Nanobody substitutions at the tryptophan site of RsfS

A helix-borne tryptophan marked this site on the ribosomal silencing factor RsfS from the Bacteroidota/Chlorobiota group. Around it lay leucines, a loop containing valine and proline, and strands bearing both hydrophobic and charged side chains. Nothing was measured: all structures and binding effects described here were computational predictions.

Target sequence: MLASFCAKITEEKLAHEVLILNLTEIEVSPSDYFVICSCDSDVQIAAVVDEIMFECRESDIKKPRVEGLKGGTWVILDFFDVVVHVMHKKARDFYKLEKLWGDAVFSKLSKSGRTITIKNDELKSLLM

Starting nanobody sequence: EVQLVESGGGLVQAGGSLRLSCVASGIDIEEGAMAWYRQPPGNERDWVATIFLPIPRYADSVKGRFTVSRDNAKNTLYLQMNSLEPEDTATYYCWDYLNKIWGQGTLVTVSS

Predicted complex (target, then binder):
Amino acid sequence: MLASFCAKITEEKLAHEVLILNLTEIEVSPSDYFVICSCDSDVQIAAVVDEIMFECRESDIKKPRVEGLKGGTWVILDFFDVVVHVMHKKARDFYKLEKLWGDAVFSKLSKSGRTITIKNDELKSLLM
Amino acid sequence: EVQLVESGGGLVQAGGSLRLSCVASGIDIEEGAMAWYRQPPGNERDWVATIFLPIPRYADSVKGRFTVSRDNAKNTLYLQMNSLEPEDTATYYCWDYLNKIWGQGTLVTVSS
């Protein structure tokens, strides 16, 4: 699954607050999935983007369109069905994408790399 | 009351340009994501462009010809459409992902 593939790469590059949003049950949505992660610096953002691009090439995955790279604080990798949001932690906190897309099904990666749906109190805290 | 009102549609010859506006009231467009969709006659509503606050996205069929932008001071979303083709003929709608509302639409007709 392309979304979990990208999410694993972001964690390997030490991004944090990594979430997978399933938008497929939302009637009008910009894509099927978002992957959202937080980075501490522009350098880390660039490293995450570069690693995703490298791993796509190595796995024969069609490379995404990359937008926002000039701004340095929020970059998207647009695979059409999946959009990966690589954000500086300050941008992540300011724009609050979790709230904006709160109707999505939220997931995270386990330590073993499995996708775990976020439910109950954890979901409630995340959307606050 | 929350409303989106599109304008700027009309009849234009192929190769021409139009700028569509979507004026929002009762909401602050700076806080969310917005999109343009279009519905060709007798067809389903198709995605055209989205703006994720500062970051735009485009459908393949319009990339390079259309530009989405917004003016937060005027609470207005824009779609600049250049190099129009007859296949661009449709009713154009703006959409607000946060409040889940459509505008009423504005008709664009591109003649050969």
């Amino acid at each position: 699954m392309l979304a979990s593939f990208c999410a694993k790469i972001t964690e390997e590059k030490l991004a944090h607050e990594v979430l997978i949003l399933n938008l497929t049950e939302i009637e009008v949505s910009p894509s099927d999935y978002f992957v959202i992660c937080s980075c501490d610096s522009d350098v880390q953002i660039a490293a995450v983007v570069d690693e995703i691009m490298f791993e796509c090439r190595e796995s024969d995955i069609k490379k995404p369109r990359v937008e926002g790279l000039k701004g340095g604080t929020w970059v998207i990798l647009d695979f059409f069905d999946v959009v990966v949001h690589v954000m500086h932690k300050k941008a992540r906190d300011f724009y609050k994408l979790e709230k904006l897309w709160g109707d999505a099904v939220f997931s995270k990666l386990s330590k073993s790399g499995r996708t775990i749906t976020i439910k109950n109190d954890e979901l409630k805290s995340l959307l606050m | 009351e929350v409303q989106l009102v599109e304008s700027g549609g009309g009849l234009v010859q192929a190769g021409g340009s139009l700028r569509l506006s979507c004026v929002a009231s009762g909401i602050d467009i700076e806080e969310g994501a917005m999109a343009w969709y279009r519905q060709p006659p007798g067809n389903e509503r198709d995605w055209v462009a989205t703006i994720f606050l500062p970051i735009p996205r485009y459908a393949d069929s319009v990339k390079g010809r259309f530009t989405v932008s917004r003016d937060n001071a005027k609470n207005t979303l824009y779609l600049q459409m250049n190099s129009l083709e007859p296949e661009d003929t449709a009713t154009y709608y703006c959409w607000d992902y946060l409040n889940k509302i459509w505008g009423q639409g504005t008709l664009v007709t591109v003649s050969s």

Residues were numbered sequentially along each chain, without an antibody numbering scheme. The tryptophan was target W101. Every substitution was made in the nanobody, and each variant was built from and compared with the current lead, initially the starting design.

Variant 1. F52L+P54E+Y97H changed CDR2 and CDR3. Binder F52 had rested against target P30, F34, W74 and W101, binder P54 against target W74, and binder Y97 against target V28, S29, P30 and W101. The predicted effect on binding was strongly detrimental. No reliable placement emerged, perhaps because both rings beside the target tryptophan gave way to smaller side chains.

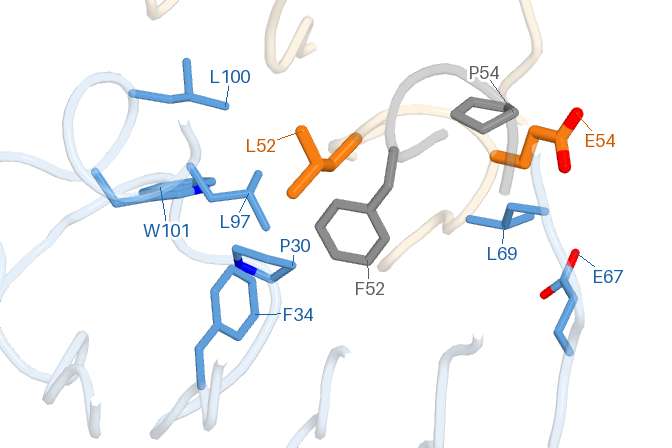
F52L and P54E near target P30, F34, E67 and W101, with old side chains gray, new ones orange and target residues blue. Dashes in these pictures mark polar contacts in a single prediction; a bond that most other predictions lack is treated as absent in the text.

Variant 2. Y97R+L98D+K100E altered CDR3, where Y97 had bridged the target's V28 loop and W101, L98 had touched target L100, and K100 had paired with target D103. Benchmarked against the current lead, it ranked far lower for predicted binding. Its position was uncertain. Charges on a hydrophobic patch and a glutamate facing an aspartate were both plausible liabilities.

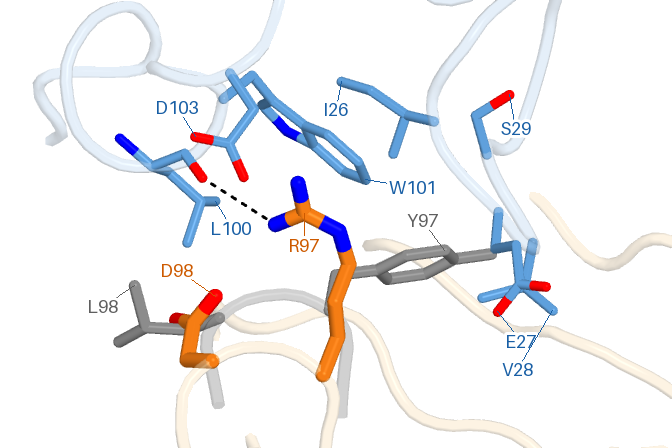
Y97R and L98D near target V28, L100, W101 and D103.

Variant 3. F52L+Y97R replaced the two aromatic residues that had shared target P30 and W101. The variant was predicted to be a much worse binder than the current lead. It could not be placed confidently, which suggested that at least one of these rings mattered.

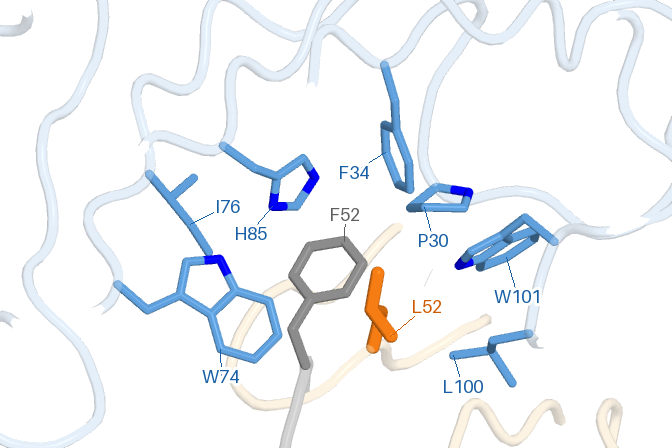
F52L near target P30, F34, W74 and W101.

Variant 4. In G32W+P56N+W95I, binder G32 had grazed target L100, P56 had grazed target E67, and W95 had lain against target V28. The computed effect on binding was detrimental. The new W32 reached target L100, N56 made a backbone hydrogen bond to target R65, and I95 still met target V28. However, binder F52 lost target W101 and binder P54 lost target W74, losses that may have outweighed the gains.

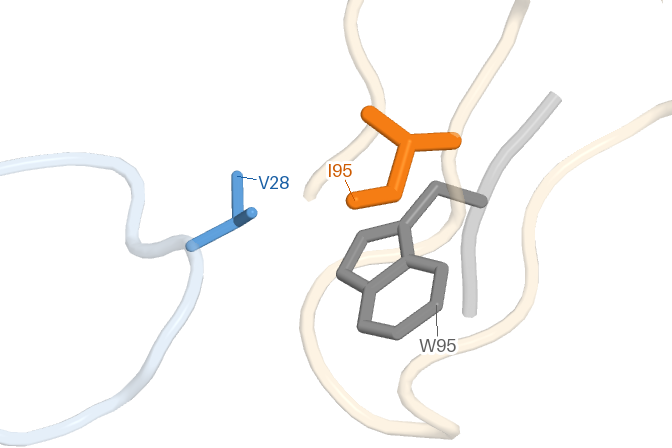
W95I beside target V28.

Variant 5. R57K+Y97F made two conservative changes. Binder R57 had formed a salt bridge with target D78 and hydrogen bonds to the backbone of target P30 and F80, while Y97 had covered the V28 loop and W101. The variant ranked below the current lead for predicted binding. The nanobody moved, and K57 bonded instead to the backbone of target E27 and S29, leaving D78. F97 kept target V28 and W101. Lysine probably could not reproduce arginine's spread of hydrogen bonds, although the missing tyrosine hydroxyl may also have contributed.

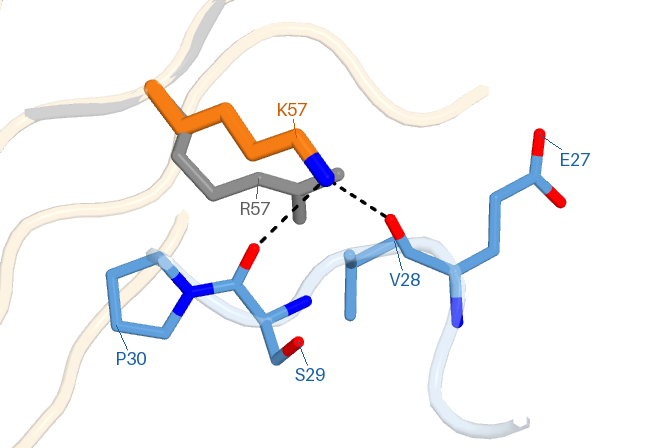
R57K near target E27, V28, S29 and P30, with the old binder laid onto the new pose.

Variant 6. G32S+I55S+R57S put serines at the glycine near target L100, the isoleucine against target W74 and I76, and the arginine paired with target D78. A much worse binder than the current lead was predicted. No dependable arrangement was found. Serine was presumably too short to replace either the hydrophobic contact or the salt bridge.

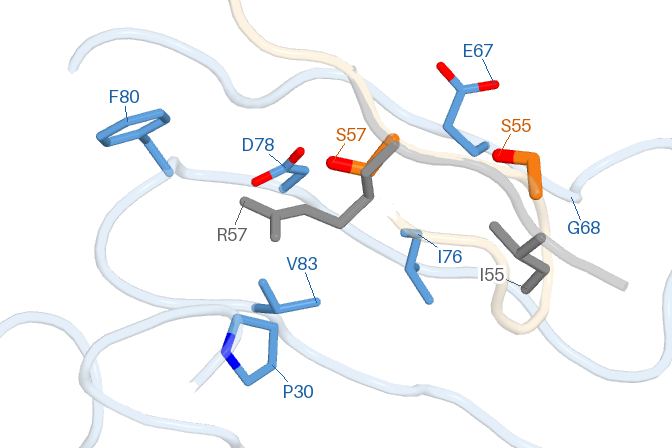
R57S and I55S near target P30, I76, D78 and F80, with the variant laid onto the earlier design's pose.

Variant 7. In G32N+T50I+Y58K, binder G32 and T50 had only brushed target L100 and P30, respectively, and the backbone of Y58 had bonded to target R65. The modelled effect on binding was detrimental. N32 stayed marginal, I50 pressed against target P30, and K58 kept the backbone bond, but framework W47 lost target F80. A new positive charge near target R65 may also have been unfavorable.

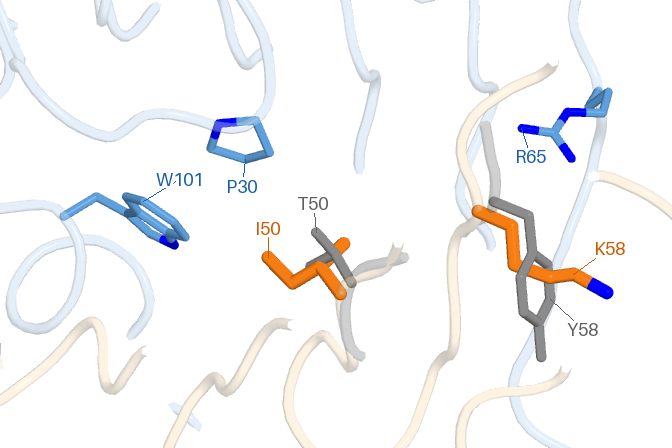
Y58K and T50I near target P30, R65 and W101.

Variant 8. A33L+P56D+L98I changed an alanine that had skimmed target L100 and W101, a proline near target E67, and the leucine against target L100. Benchmarked against the current lead, its predicted binding ranked far lower. The complex was too uncertain to interpret. Crowding by L33 or repulsion between D56 and target E67 were possible causes.

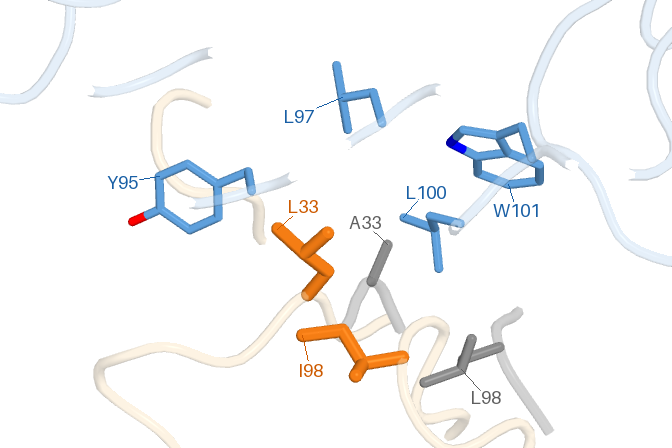
A33L and L98I near target Y95, L97, L100 and W101.

Variant 9. Y58P+Y97L+L98F replaced the residues that had contacted target R65, the V28 loop with W101, and L100, respectively. The variant was expected to bind much worse than the current lead. In a displaced complex, F98 kept target L100, but L97 hardly reached target V28 and W101, P58 made no lasting contact, and binder R57 lost its bond to target P30. Proline's lack of a backbone NH and the loss of the tyrosine ring may both have counted.

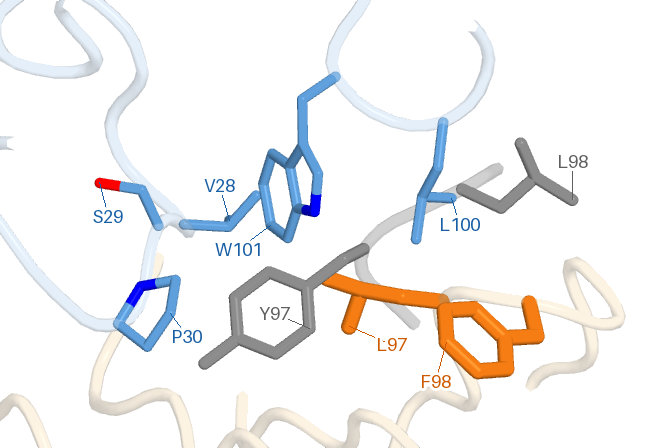
Y97L and L98F near target V28, P30, L100 and W101.

Variant 10. F52W+L53D+R57T altered CDR2, where F52 had sat among the target's aromatic residues, L53 had touched target W74 and Y95, and R57 had paired with target D78. The predicted effect on binding was strongly detrimental. No credible complex formed, so extra bulk, a charge beside aromatic rings and the lost arginine all remained possible explanations.

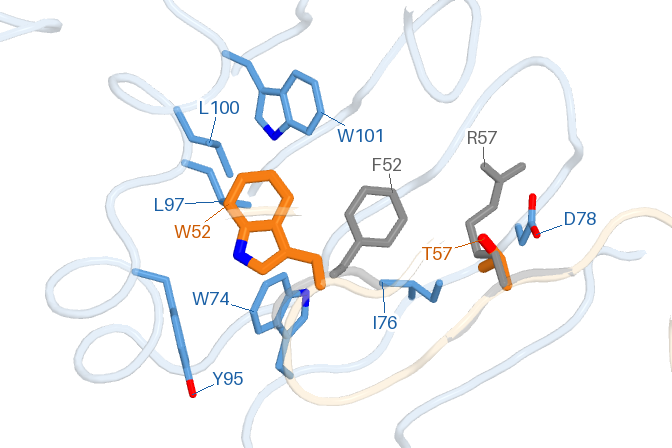
F52W and R57T near target W74, I76, D78 and W101, with the variant laid onto the earlier design's pose.

Variant 11. A33G+L98I changed the alanine and leucine facing the target's L100 and W101 patch. The variant ranked about equally with the current lead for predicted binding and was not carried forward. The nanobody repositioned: G33 had no persistent contact, I98 touched both target residues, and binder E30 paired with target K70, while binder P54 and I55 left target W74. Gains and losses apparently balanced, making L98I an unlikely sole cause of the result in variant 8.

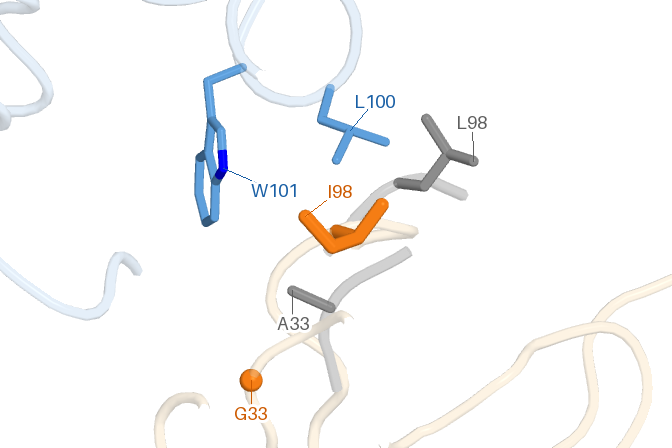
L98I and A33G beside target L100 and W101.

Variant 12. A33M+Y58R replaced the alanine near target L100 and W101 and the tyrosine whose backbone had bonded to target R65. It was modelled as a much worse binder than the current lead. M33 reached both hydrophobic residues and R58 retained the backbone bond, but binder F52 lost target W101. The long methionine may have displaced that ring, and R58 put like charges close together.

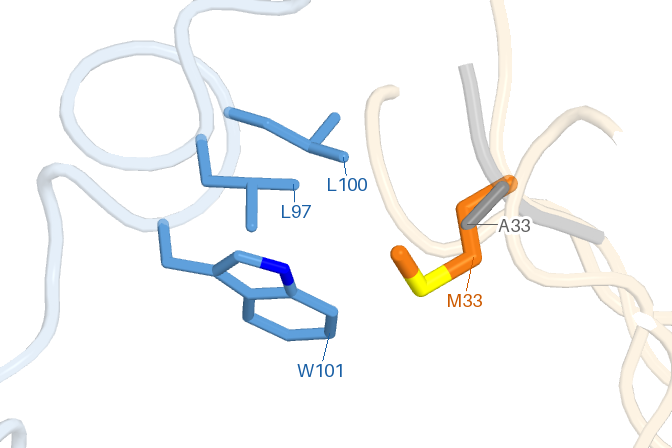
A33M near target L97, L100 and W101.

Variant 13. F52W+Y58F+Y97R changed both rings that had flanked target W101, along with the residue bonded to target R65. The computed effect on binding was strongly detrimental. With the nanobody reoriented, W52 added target H85, L97 and L100 to its contacts. R97 kept target W101 and paired with target D103 but left the V28 loop, and F58 disengaged. Wider contact at position 52 apparently could not offset the losses.

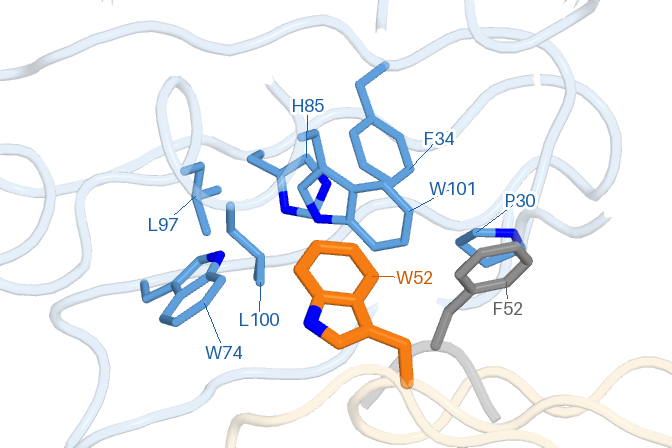
F52W among target P30, F34, W74, H85 and W101, with the old binder laid onto the new pose.

Variant 14. F52M+I55F+Y97L replaced the same two rings and the isoleucine that had touched target W74 and I76. Against the current lead, it ranked far lower for predicted binding. Its placement was unreliable. All the new side chains were hydrophobic, which suggested that shape mattered as well.

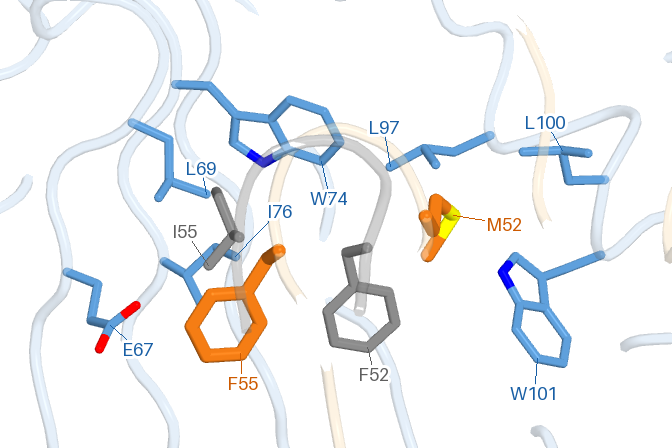
F52M and I55F near target W74, I76, L100 and W101.

Variant 15. In L53D+I55L, binder L53 had lain against target W74 and Y95, and I55 against target W74 and I76. The variant was predicted to be a much worse binder than the current lead. D53 scarcely reached the aromatic pair, while L55 met target G68, L69 and W74. The likelier cost was a carboxylate, which favors water, replacing a hydrophobic contact.

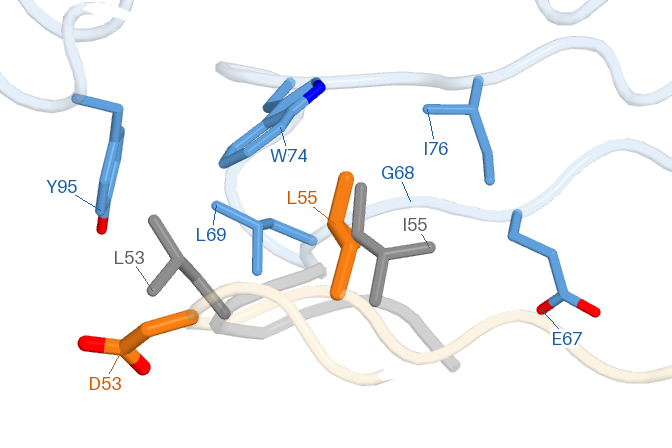
I55L and L53D near target L69, W74, I76 and Y95.

Variant 16. P54I+R57L replaced the proline against target W74 and the arginine bonded to target P30, D78 and F80. The expected effect on binding was strongly detrimental. I54 touched target L69 and K70, and L57 touched target P30 and F34, but the arginine's polar links vanished, as did the bond from binder Y58 to target R65. Hydrophobic contact seemed a poor replacement for that network.

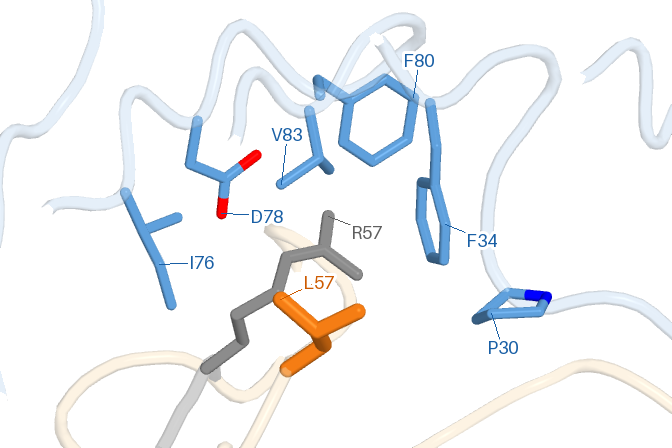
R57L near target P30, F34, D78 and F80.

Variant 17. F52Y+P54V+I55L changed CDR2 residues that had all touched target W74, with F52 also meeting target P30, F34 and W101, and I55 meeting target I76. Benchmarked against the current lead, it ranked higher for predicted binding and became the new lead. The nanobody settled differently. Y52 kept target P30 and F34, added H85 and L100, and hydrogen-bonded to W101. V54 met target E67, L55 lay against target I76, D78 and V83, and binder E30 and E31 paired with target K70. Tyrosine plausibly helped by adding a hydroxyl to a well-fitting ring, but no substitution was tested alone.

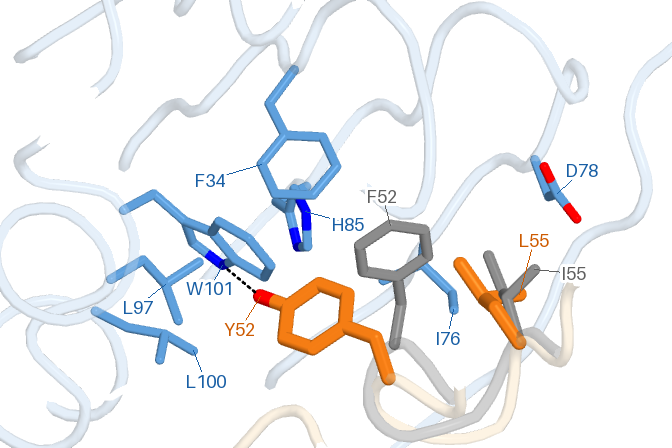
F52Y and I55L near target F34, I76, D78 and W101, with the old binder laid onto the new pose.

Variant 18. A33V+M34L changed CDR1 of the new lead, in which A33 had touched target W101 and M34 had made no consistent target contact. The variant was predicted to be a much better binder than the current lead and replaced it. V33 contacted both target L100 and W101, while L34 remained off the interface. Binder A35 gained target V28 and Y37 hydrogen-bonded to target E27, although Y52 lost target H85 and Y97 lost a bond to the target V28 backbone. Compact valine may have filled a space too tight for leucine or methionine, though those were tried in the earlier background and L34 could have acted indirectly.

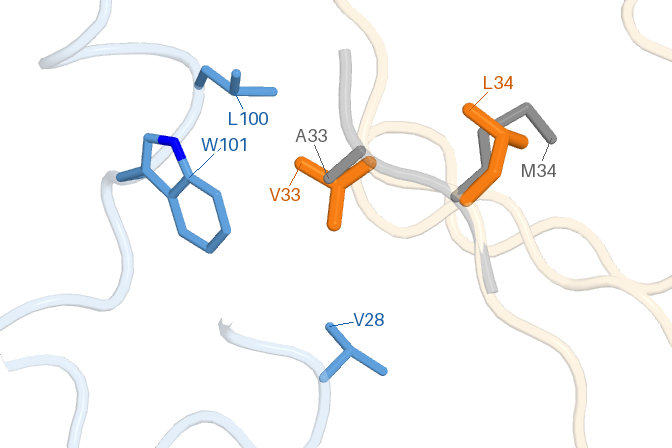
A33V and M34L near target V28, L100 and W101.

Variant 18 was the best design overall, carrying A33V+M34L+F52Y+P54V+I55L. Its interface was modelled with confidence, and its predicted binding far exceeded that of the starting design.

Final nanobody sequence: EVQLVESGGGLVQAGGSLRLSCVASGIDIEEGVLAWYRQPPGNERDWVATIYLVLPRYADSVKGRFTVSRDNAKNTLYLQMNSLEPEDTATYYCWDYLNKIWGQGTLVTVSS

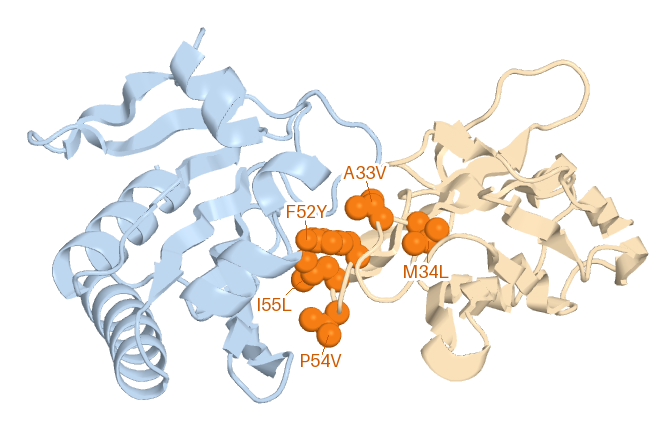
The whole final complex, with the target pale blue, the binder pale orange and side chains differing from the start as orange spheres.

The predictions favored surrounding target L100 and W101 with tyrosines at binder positions 52 and 97, a compact valine at 33, and leucine or possibly isoleucine at 98. On the target's strands, they favored binder L53 against L69, W74 and I76, V54 beside E67, and L55 against D78 and V83. Binder R57 linked target D78 to the backbone of P30 and F80, and every variant that replaced it fared worse. Target V28 was enclosed by binder A35, Y37, W47, T50, W95 and Y97. At the edges, binder E30 and E31 complemented target K70, and binder K100 complemented target D103.

The predictions disfavored non-aromatic side chains at binder positions 52 and 97, tryptophan at 52, long side chains at 33, aspartate at 53, and positive charge or proline at 58. Because substitutions always came in groups, these preferences remained inferences from combinations.